Side-chain recognition between a minibinder and LptA

A site built mostly of beta strands poses a problem of polarity and fit. Any backbone amide or carbonyl that a binder takes out of water needs a new hydrogen-bond partner, while the side chains nearby must be matched in shape and charge. The target here was the lipopolysaccharide export system protein LptA from Haemophilus influenzae, and the designs were a ranked series of variants of a 73-residue minibinder.

Target sequence: LKDDVNQPINIVSDNQSLDMEKSVVTFTDNVVITQGSIVIKANKVVITRPAEKSGKKETVEAFGTPVTFHQQLDNGKPVDGKANKVHYDLGNEFLTLTNNAELKQLDSKINGSVITYDVKKQQLKANGNGKSRVTTVLIPSQLQQAKGK

Starting binder sequence: SDRRVRKEISPDGRTATVTIEEDGNVLLRIVTRLDDNGRYRVTVTFEGKDLSRLLLAIAEGMAHQKEAVRHLN

Predicted complex (target, then binder):
């Protein structure tokens, strides 16, 4: 859903740890992150606060075999992804699936080594795997309807 | 800003809740539930997008949570 990125972030896990020197929080075992309709399931989730000078924003990284991602689209259809690593940039609202990545919507499926997805626009941003450059684009119904303007 | 911390143990003694509020609004909630097998399940809820504040709130909340969890059966 378009408003997912404005919803509270909920993280459930069996264990947590905090490293104040590195500004890192780690969640381990049966980790579930939710934000609105967004659901990420992983074995391990690491949240990092970047240094102020870096100009980078805070990040969420999830690890598993596989990590799974789910989002409800505004058109009522789901988007499902999996990969061994998922990076969620909350500030820029991008999800990057890395290592055996797959992104699936009802009418299409993309596999690759790296897939980038815009969770707010609910659309594929970039896809690349070096050898078999997968260029299939998921076209949410929102984009198809927007061209009628 | 006005920050307050609340710690609650459920009547059955199996759930500890730490709530951090800022200016009357929930900033962070940590819920720890002890199941019948002696395992803990922890839920963290953060009301916002600012991870810098999340890290600071989690540090404070975990200290209070550690104390509250000692009272679970």
């Amino acid at each position: 859903l378009k408003d997912d990125v404005n919803q509270p972030i909920n993280i459930v896990s069996d264990n947590q740890s905090l490293d104040m020197e590195k500004s890192v929080v780690t969640f381990t075992d049966n980790v579930v992150i939710t934000q609105g309709s967004i659901v990420i399931k992983a074995n391990k989730v690491v949240i990092t606060r970047p240094a102020e000078k870096s100009g980078k924003k805070e990040t969420v990284e999830a690890f598993g075999t596989p990590v799974t991602f789910h989002q409800q689209l505004d058109n009522g259809k789901p988007v499902d992804g999996k990969a061994n690593k998922v990076h969620y940039d909350l500030g820029n609202e991008f999800l990057t699936l890395t290592n055996n990545a797959e992104l699936k919507q009802l009418d299409s499926k993309i596999n690759g080594s790296v897939i980038t997805y815009d969770v707010k626009k609910q659309q594929l941003k970039a896809n690349g795997n070096g050898k078999s450059r997968v260029t299939t684009v998921l076209i949410p119904s929102q984009l198809q309807q927007a061209k009628g303007k | 800003s006005d920050r307050r911390v609340r710690k609650e143990i459920s009547p059955d003694g199996r759930t500890a809740t730490v709530t951090i509020e800022e200016d009357g609004n929930v900033l962070l909630r940590i819920v720890t539930r002890l199941d019948d097998n002696g395992r803990y399940r922890v839920t963290v809820t953060f009301e916002g997008k600012d991870l810098s504040r999340l890290l600071l709130a989690i540090a404070e909340g975990m200290a209070h949570q550690k104390e509250a969890v000692r009272h679970l059966n």

All structures and binding outcomes were computer predictions, not measurements. The starting design had no reliable placement on LptA. Residues below belong to the binder unless assigned to the target.

Trial 1 introduced L55N and L56E in the binder's helix, and according to the model they greatly increased binding. N55 hydrogen-bonded to the backbone of target S23 and I47, lay against target R49, and bonded through its own backbone to target E58. E56 only grazed target R49 and E58. The contacts suggested a polar anchor at position 55, although neither mutation was tested alone. Both were carried forward.

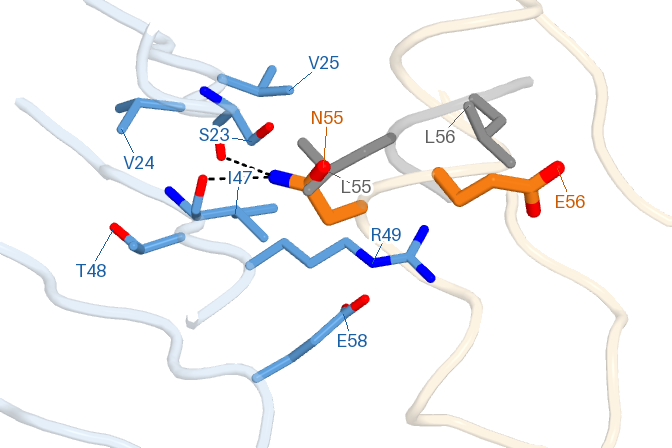
L55N and L56E near target S23, I47, R49 and E58, with old side chains gray, new ones orange and target residues blue. These views use one predicted model apiece and draw its polar contacts as dashes; some don't hold up in repeat predictions, and the text doesn't count them.

With T45A in the fourth strand, the binder of trial 2 was predicted to hold LptA far less firmly. T45 had both touched and hydrogen-bonded to target N10. Alanine lacks the hydroxyl and favors strands less, and either loss might explain why no dependable pose remained.

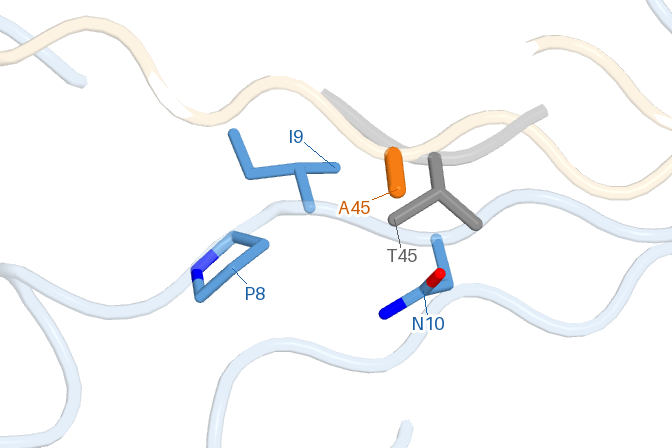
T45A beside target P8, I9 and N10.

Trial 3 combined E47M in a loop with I58D and Q65T in the helix, and was expected to bind far more loosely than the best design so far. E47 had rested on target P8, I58 had met target V25 and F27, and Q65 had brushed target Q16. Putting a carboxylate against nonpolar side chains was a plausible, though unisolated, reason that the placement became uncertain.

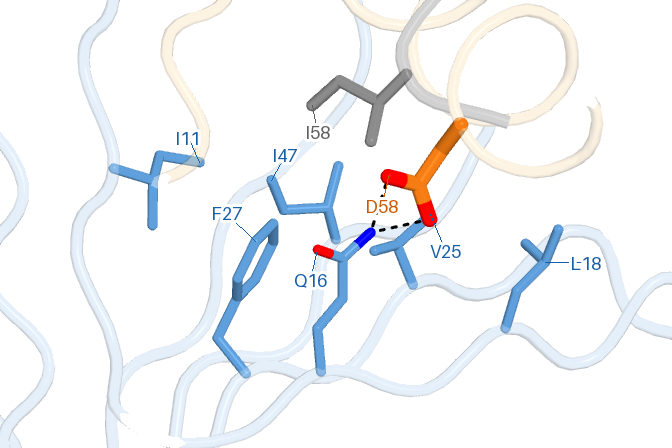
I58D among target I11, L18, V25 and F27.

In trial 4, E56D left the modelled binder about as sticky as before. The shorter acid formed a salt bridge with target R49, but R41 lost contacts with target S13 and N30, and N55 lost its backbone bond to target E58. Gains and losses may have cancelled, and E56 was retained.

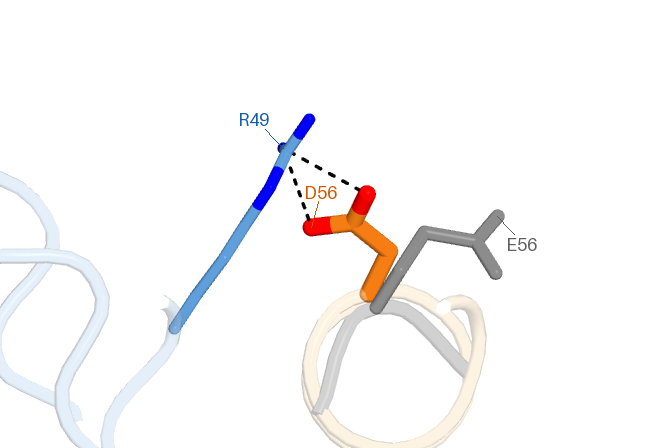
E56D beside target R49.

In trial 5, with R41S in the fourth strand and N55F in the helix, the predicted hold was much weaker. R41 had lain across target V12 and S13, bonded to the backbone of target S13 and N30, and formed a salt bridge with target D14. Neither that network nor the side-chain bonds of N55 could be kept intact, but the unreliable pose left the blame unassigned.

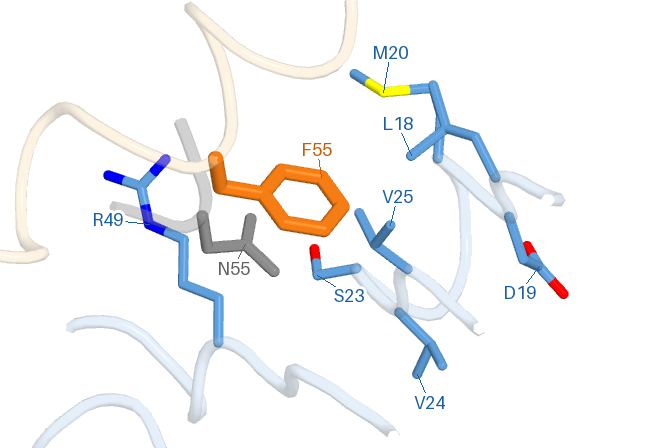
N55F near target L18, M20, S23, V25 and R49.

Trial 6 made R41Q, V42L and E47G, which sharply decreased computed binding and left the pose unsettled. V42 had paired backbone to backbone with target S13 and touched target Q16. Leucine may have fitted that strand position poorly, but the charge facing target D14 and the side chain against target P8 were removed too.

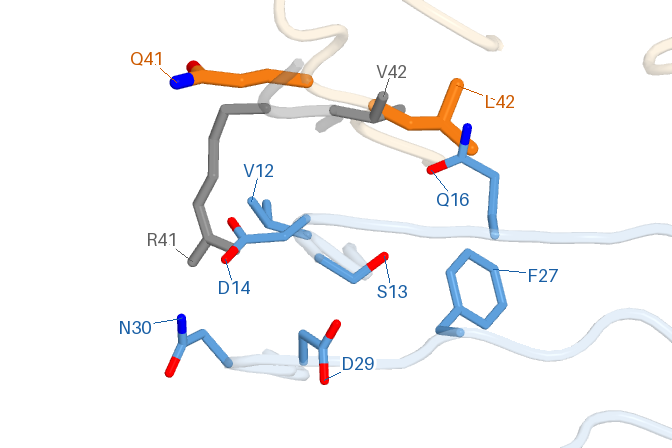
V42L and R41Q near target V12, S13, D14, Q16 and N30.

With V44H alone, in trial 7, the binder was expected to grip far less firmly, and it could not be placed with confidence. V44 had paired its backbone with target I11 and set its side chain against target F27. A larger, polar ring presumably suited this nonpolar spot poorly.

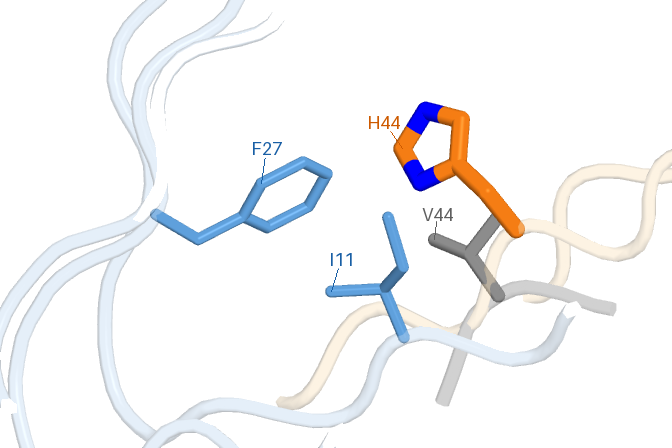
V44H beside target I11 and F27.

Trial 8, L54W in the helix, was predicted to be far looser than the best design so far. L54 had nestled against target I47 while its backbone bonded to target E58. No trustworthy pose remained, perhaps because the indole was too bulky for the helix to seat.

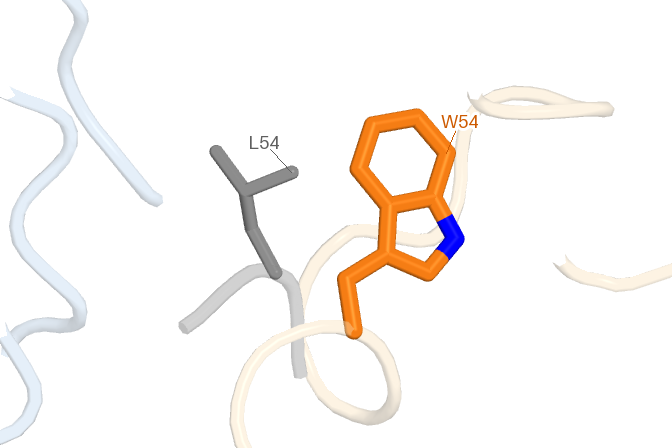
L54W, with the old binder laid onto the new pose.

The loop mutation S52T, in trial 9, made the binder neither clearly more nor less sticky in the model. Both residues only skimmed target E58. N55 and E56 gained packing against target E58 and R49, respectively, while R41 lost contacts including its salt bridge. S52 stayed.

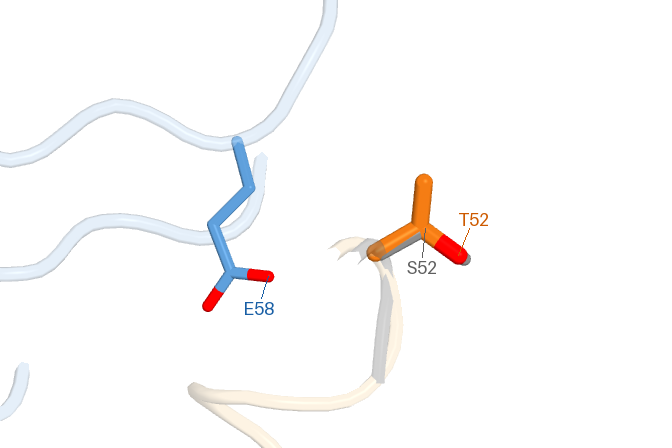
S52T beside target E58.

In the S52D, E56R and A57L variant of trial 10, the computed hold was much weaker. Positions 52 and 56 had been at the fringe of the interface, and A57 had made no lasting contact. An acid near target E58 and an arginine near target R49 could both have been repelled, although no reliable pose was available to confirm this.

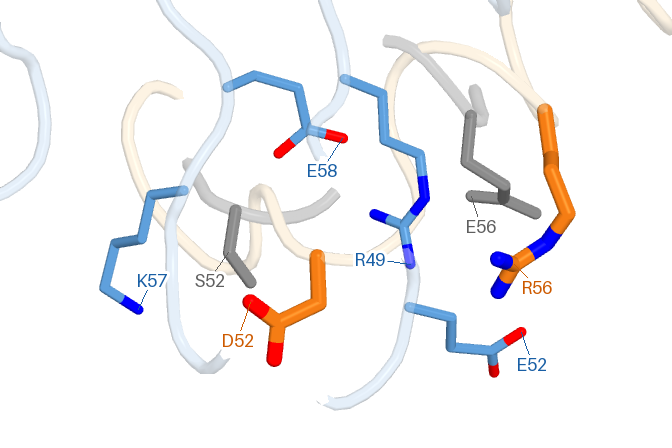
S52D and E56R near target R49, E52, K57 and E58.

According to the model, R41N and the loop mutation R53K in trial 11 left binding essentially unaffected. Neither new residue kept a steady contact, V42 lost its backbone bond to target S13, and N55 gained packing against target E58. The elaborate R41 network thus appeared dispensable in this setting. Neither mutation was kept.

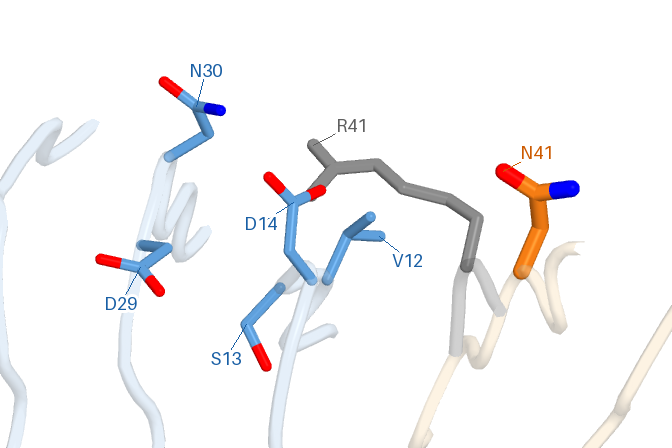
R41N near target V12, S13, D14 and N30.

With S52D and M62E, in trial 12, the binder was predicted to hold far less firmly and had no settled placement. From the helix, M62 had spread over target Q16, S17, L18 and V25. Burying a charge on that partly greasy surface would be costly, though S52D may also have contributed.

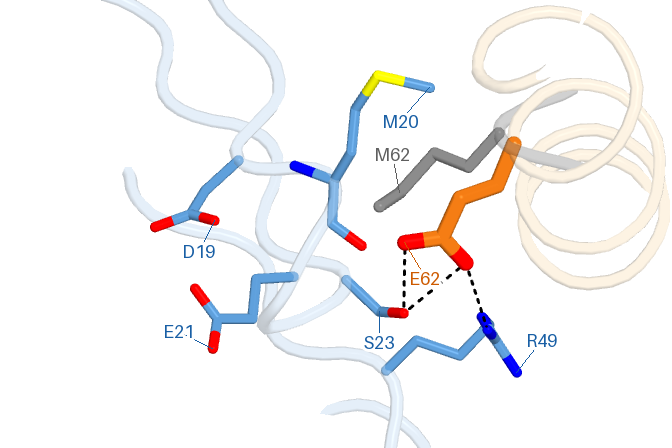
M62E near target D19, M20, E21, S23 and R49, with the old binder laid onto the new pose.

Trial 13 tested V44L, which was computed to be far looser than the best design so far. Leucine preserved the nonpolar character facing target F27, yet the pose became unreliable. Together with V44H, this suggested a need for valine's compact, beta-branched shape, which suits a strand.

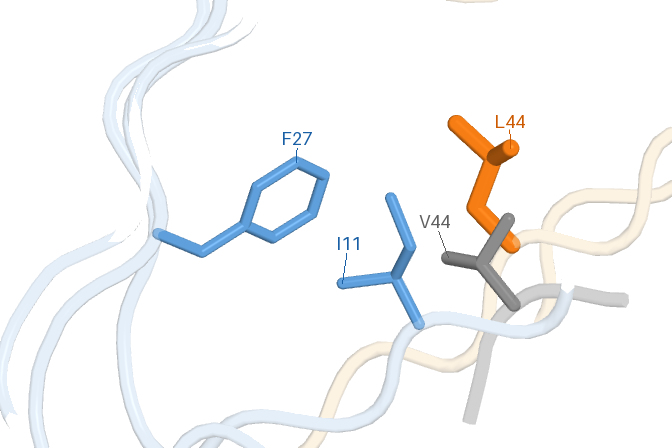
V44L beside target I11 and F27.

In trial 14, V44Y and N55L rendered the modelled binder much less sticky. Y44 kept the backbone bond to target I11 and touched target Q16 and F27. L55 exchanged the asparagine's hydrogen bonds for packing against target S23, V25 and R49, while R41 lost its salt bridge and the S52 backbone gained bonds to target R49 and E58. These mixed changes did not readily explain so large a drop.

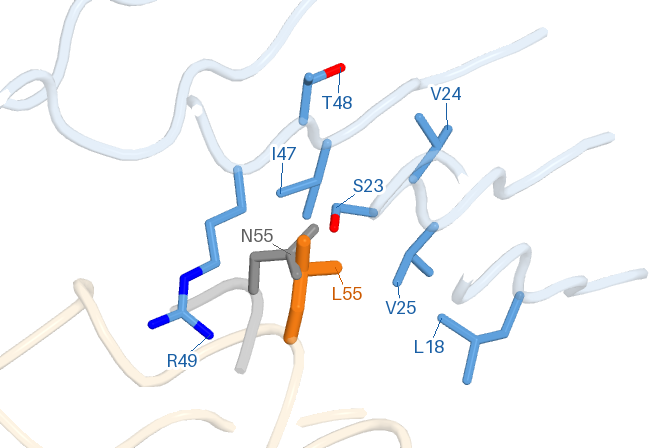
N55L among target S23, V25, I47 and R49.

In the V44L, S52D and Q65V variant of trial 15, the expected hold was far weaker, with no dependable pose. S52 and Q65 had made only glancing contacts with target E58 and Q16. V44L had been damaging alone and could have accounted for the result.

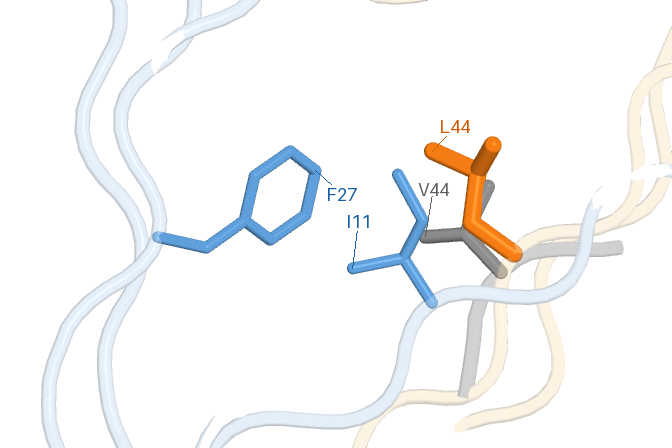
V44L near target I11 and F27.

Trial 16 brought together R41T, T43S and L51D, which greatly decreased predicted binding and left the placement in doubt. T43 had leaned on target V12, and the loop residue L51 on target I9 and L90. Trimming one side chain and making the other a short acid probably sacrificed nonpolar contact, though these effects could not be separated from that of R41T.

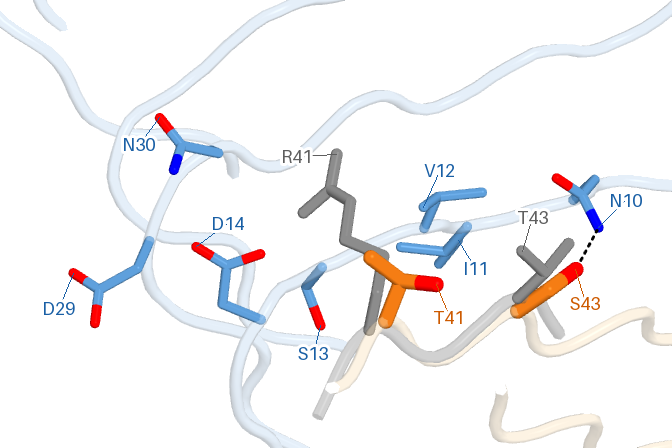
R41T and T43S near target V12, S13, D14 and N30.

With N55F alone, in trial 17, the binder was predicted to hold LptA more firmly, and this became the best design so far. The ring contacted target L18, M20, S23, V24, V25, R49 and E58, and the backbone bond to target E58 survived. Broad burial apparently outweighed the lost side-chain hydrogen bonds; leucine in trial 14 had covered less of this patch. The loss in trial 5 therefore pointed to R41S or to the combination.

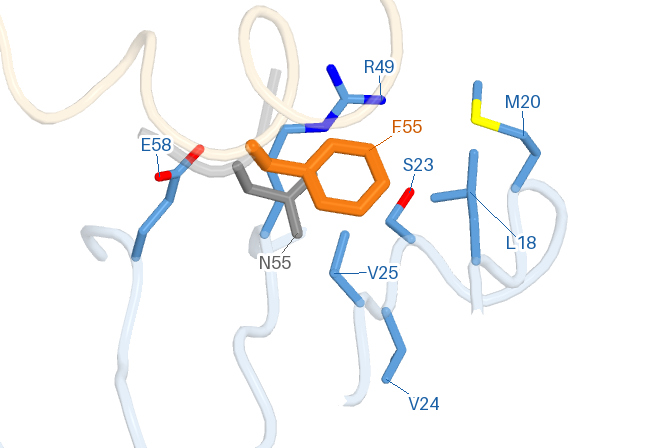
N55F among target L18, M20, S23, V24, V25, R49 and E58.

Added to the F55 design in trial 18, R41H and T43W left its computed stickiness about the same. H41 made no steady contact, and W43 lay on target V12 as threonine had. The pose shifted, however, so that V44 paired with target S13 instead of I11, suggesting a slip in strand register. Neither mutation was carried forward.

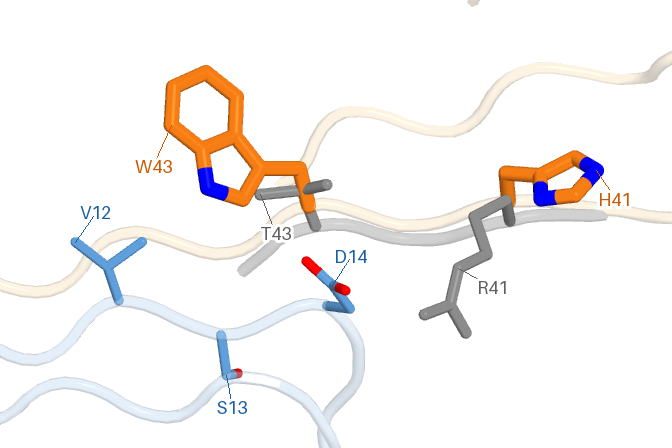
R41H and T43W near target V12, S13 and D14, with the old binder laid onto the new pose.

Trial 19 introduced I30N, F46Y and L51R, which made the binder stickier in the model, and all were kept. In the third strand, N30 hydrogen-bonded to target Q16, where isoleucine had made no stable contact. Y46 preserved the backbone pairing with target I9. R51 lay against target I9 and L90 and bonded to the backbone of target Q7, its long stem and polar tip plausibly doing what a short aspartate could not. No single mutation could be credited.

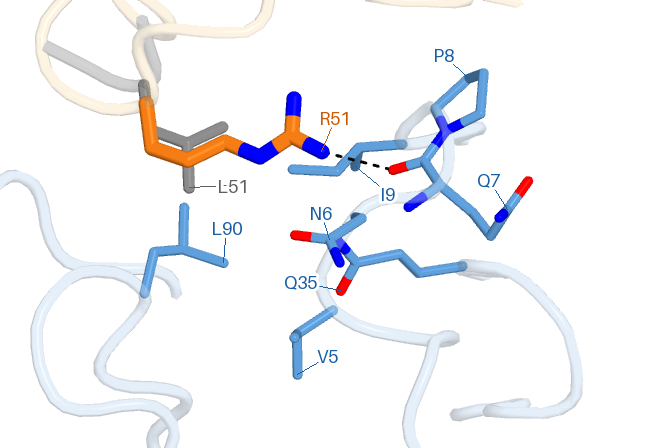
L51R near target Q7, P8, I9 and L90.

The design from trial 19 was the best overall. It carried I30N, F46Y, L51R, L55F and L56E relative to the start, and was predicted to bind far better.

Final binder sequence: SDRRVRKEISPDGRTATVTIEEDGNVLLRNVTRLDDNGRYRVTVTYEGKDRSRLFEAIAEGMAHQKEAVRHLN

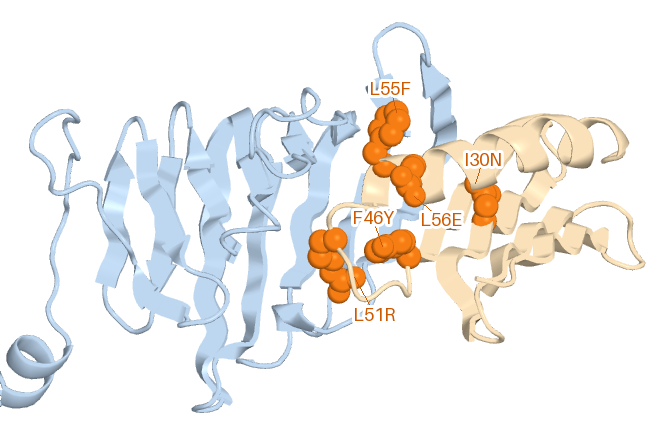
The final complex, with LptA pale blue, the binder pale orange and side chains that differ from the start as orange spheres.

The predictions favored a binder that paired a strand with LptA, joining the backbones of V42, V44 and Y46 to target S13, I11 and I9. That strand did best with compact valine at 44 and threonine at 45. On the helix, the favored face was nonpolar: leucine at 54 against target I47, phenylalanine at 55 across target S23 to V25 and R49, and I58, A59 and M62 over the patch around target L18 and V25. At the rim, N30 and R51 added hydrogen bonds, although they were tested only as part of a group, and position 41 tolerated some replacements despite arginine's many contacts. The predictions argued against larger residues at 44, alanine at 45 and tryptophan at 54 and, less certainly because other mutations accompanied them, against acids at 51, 52, 58 and 62.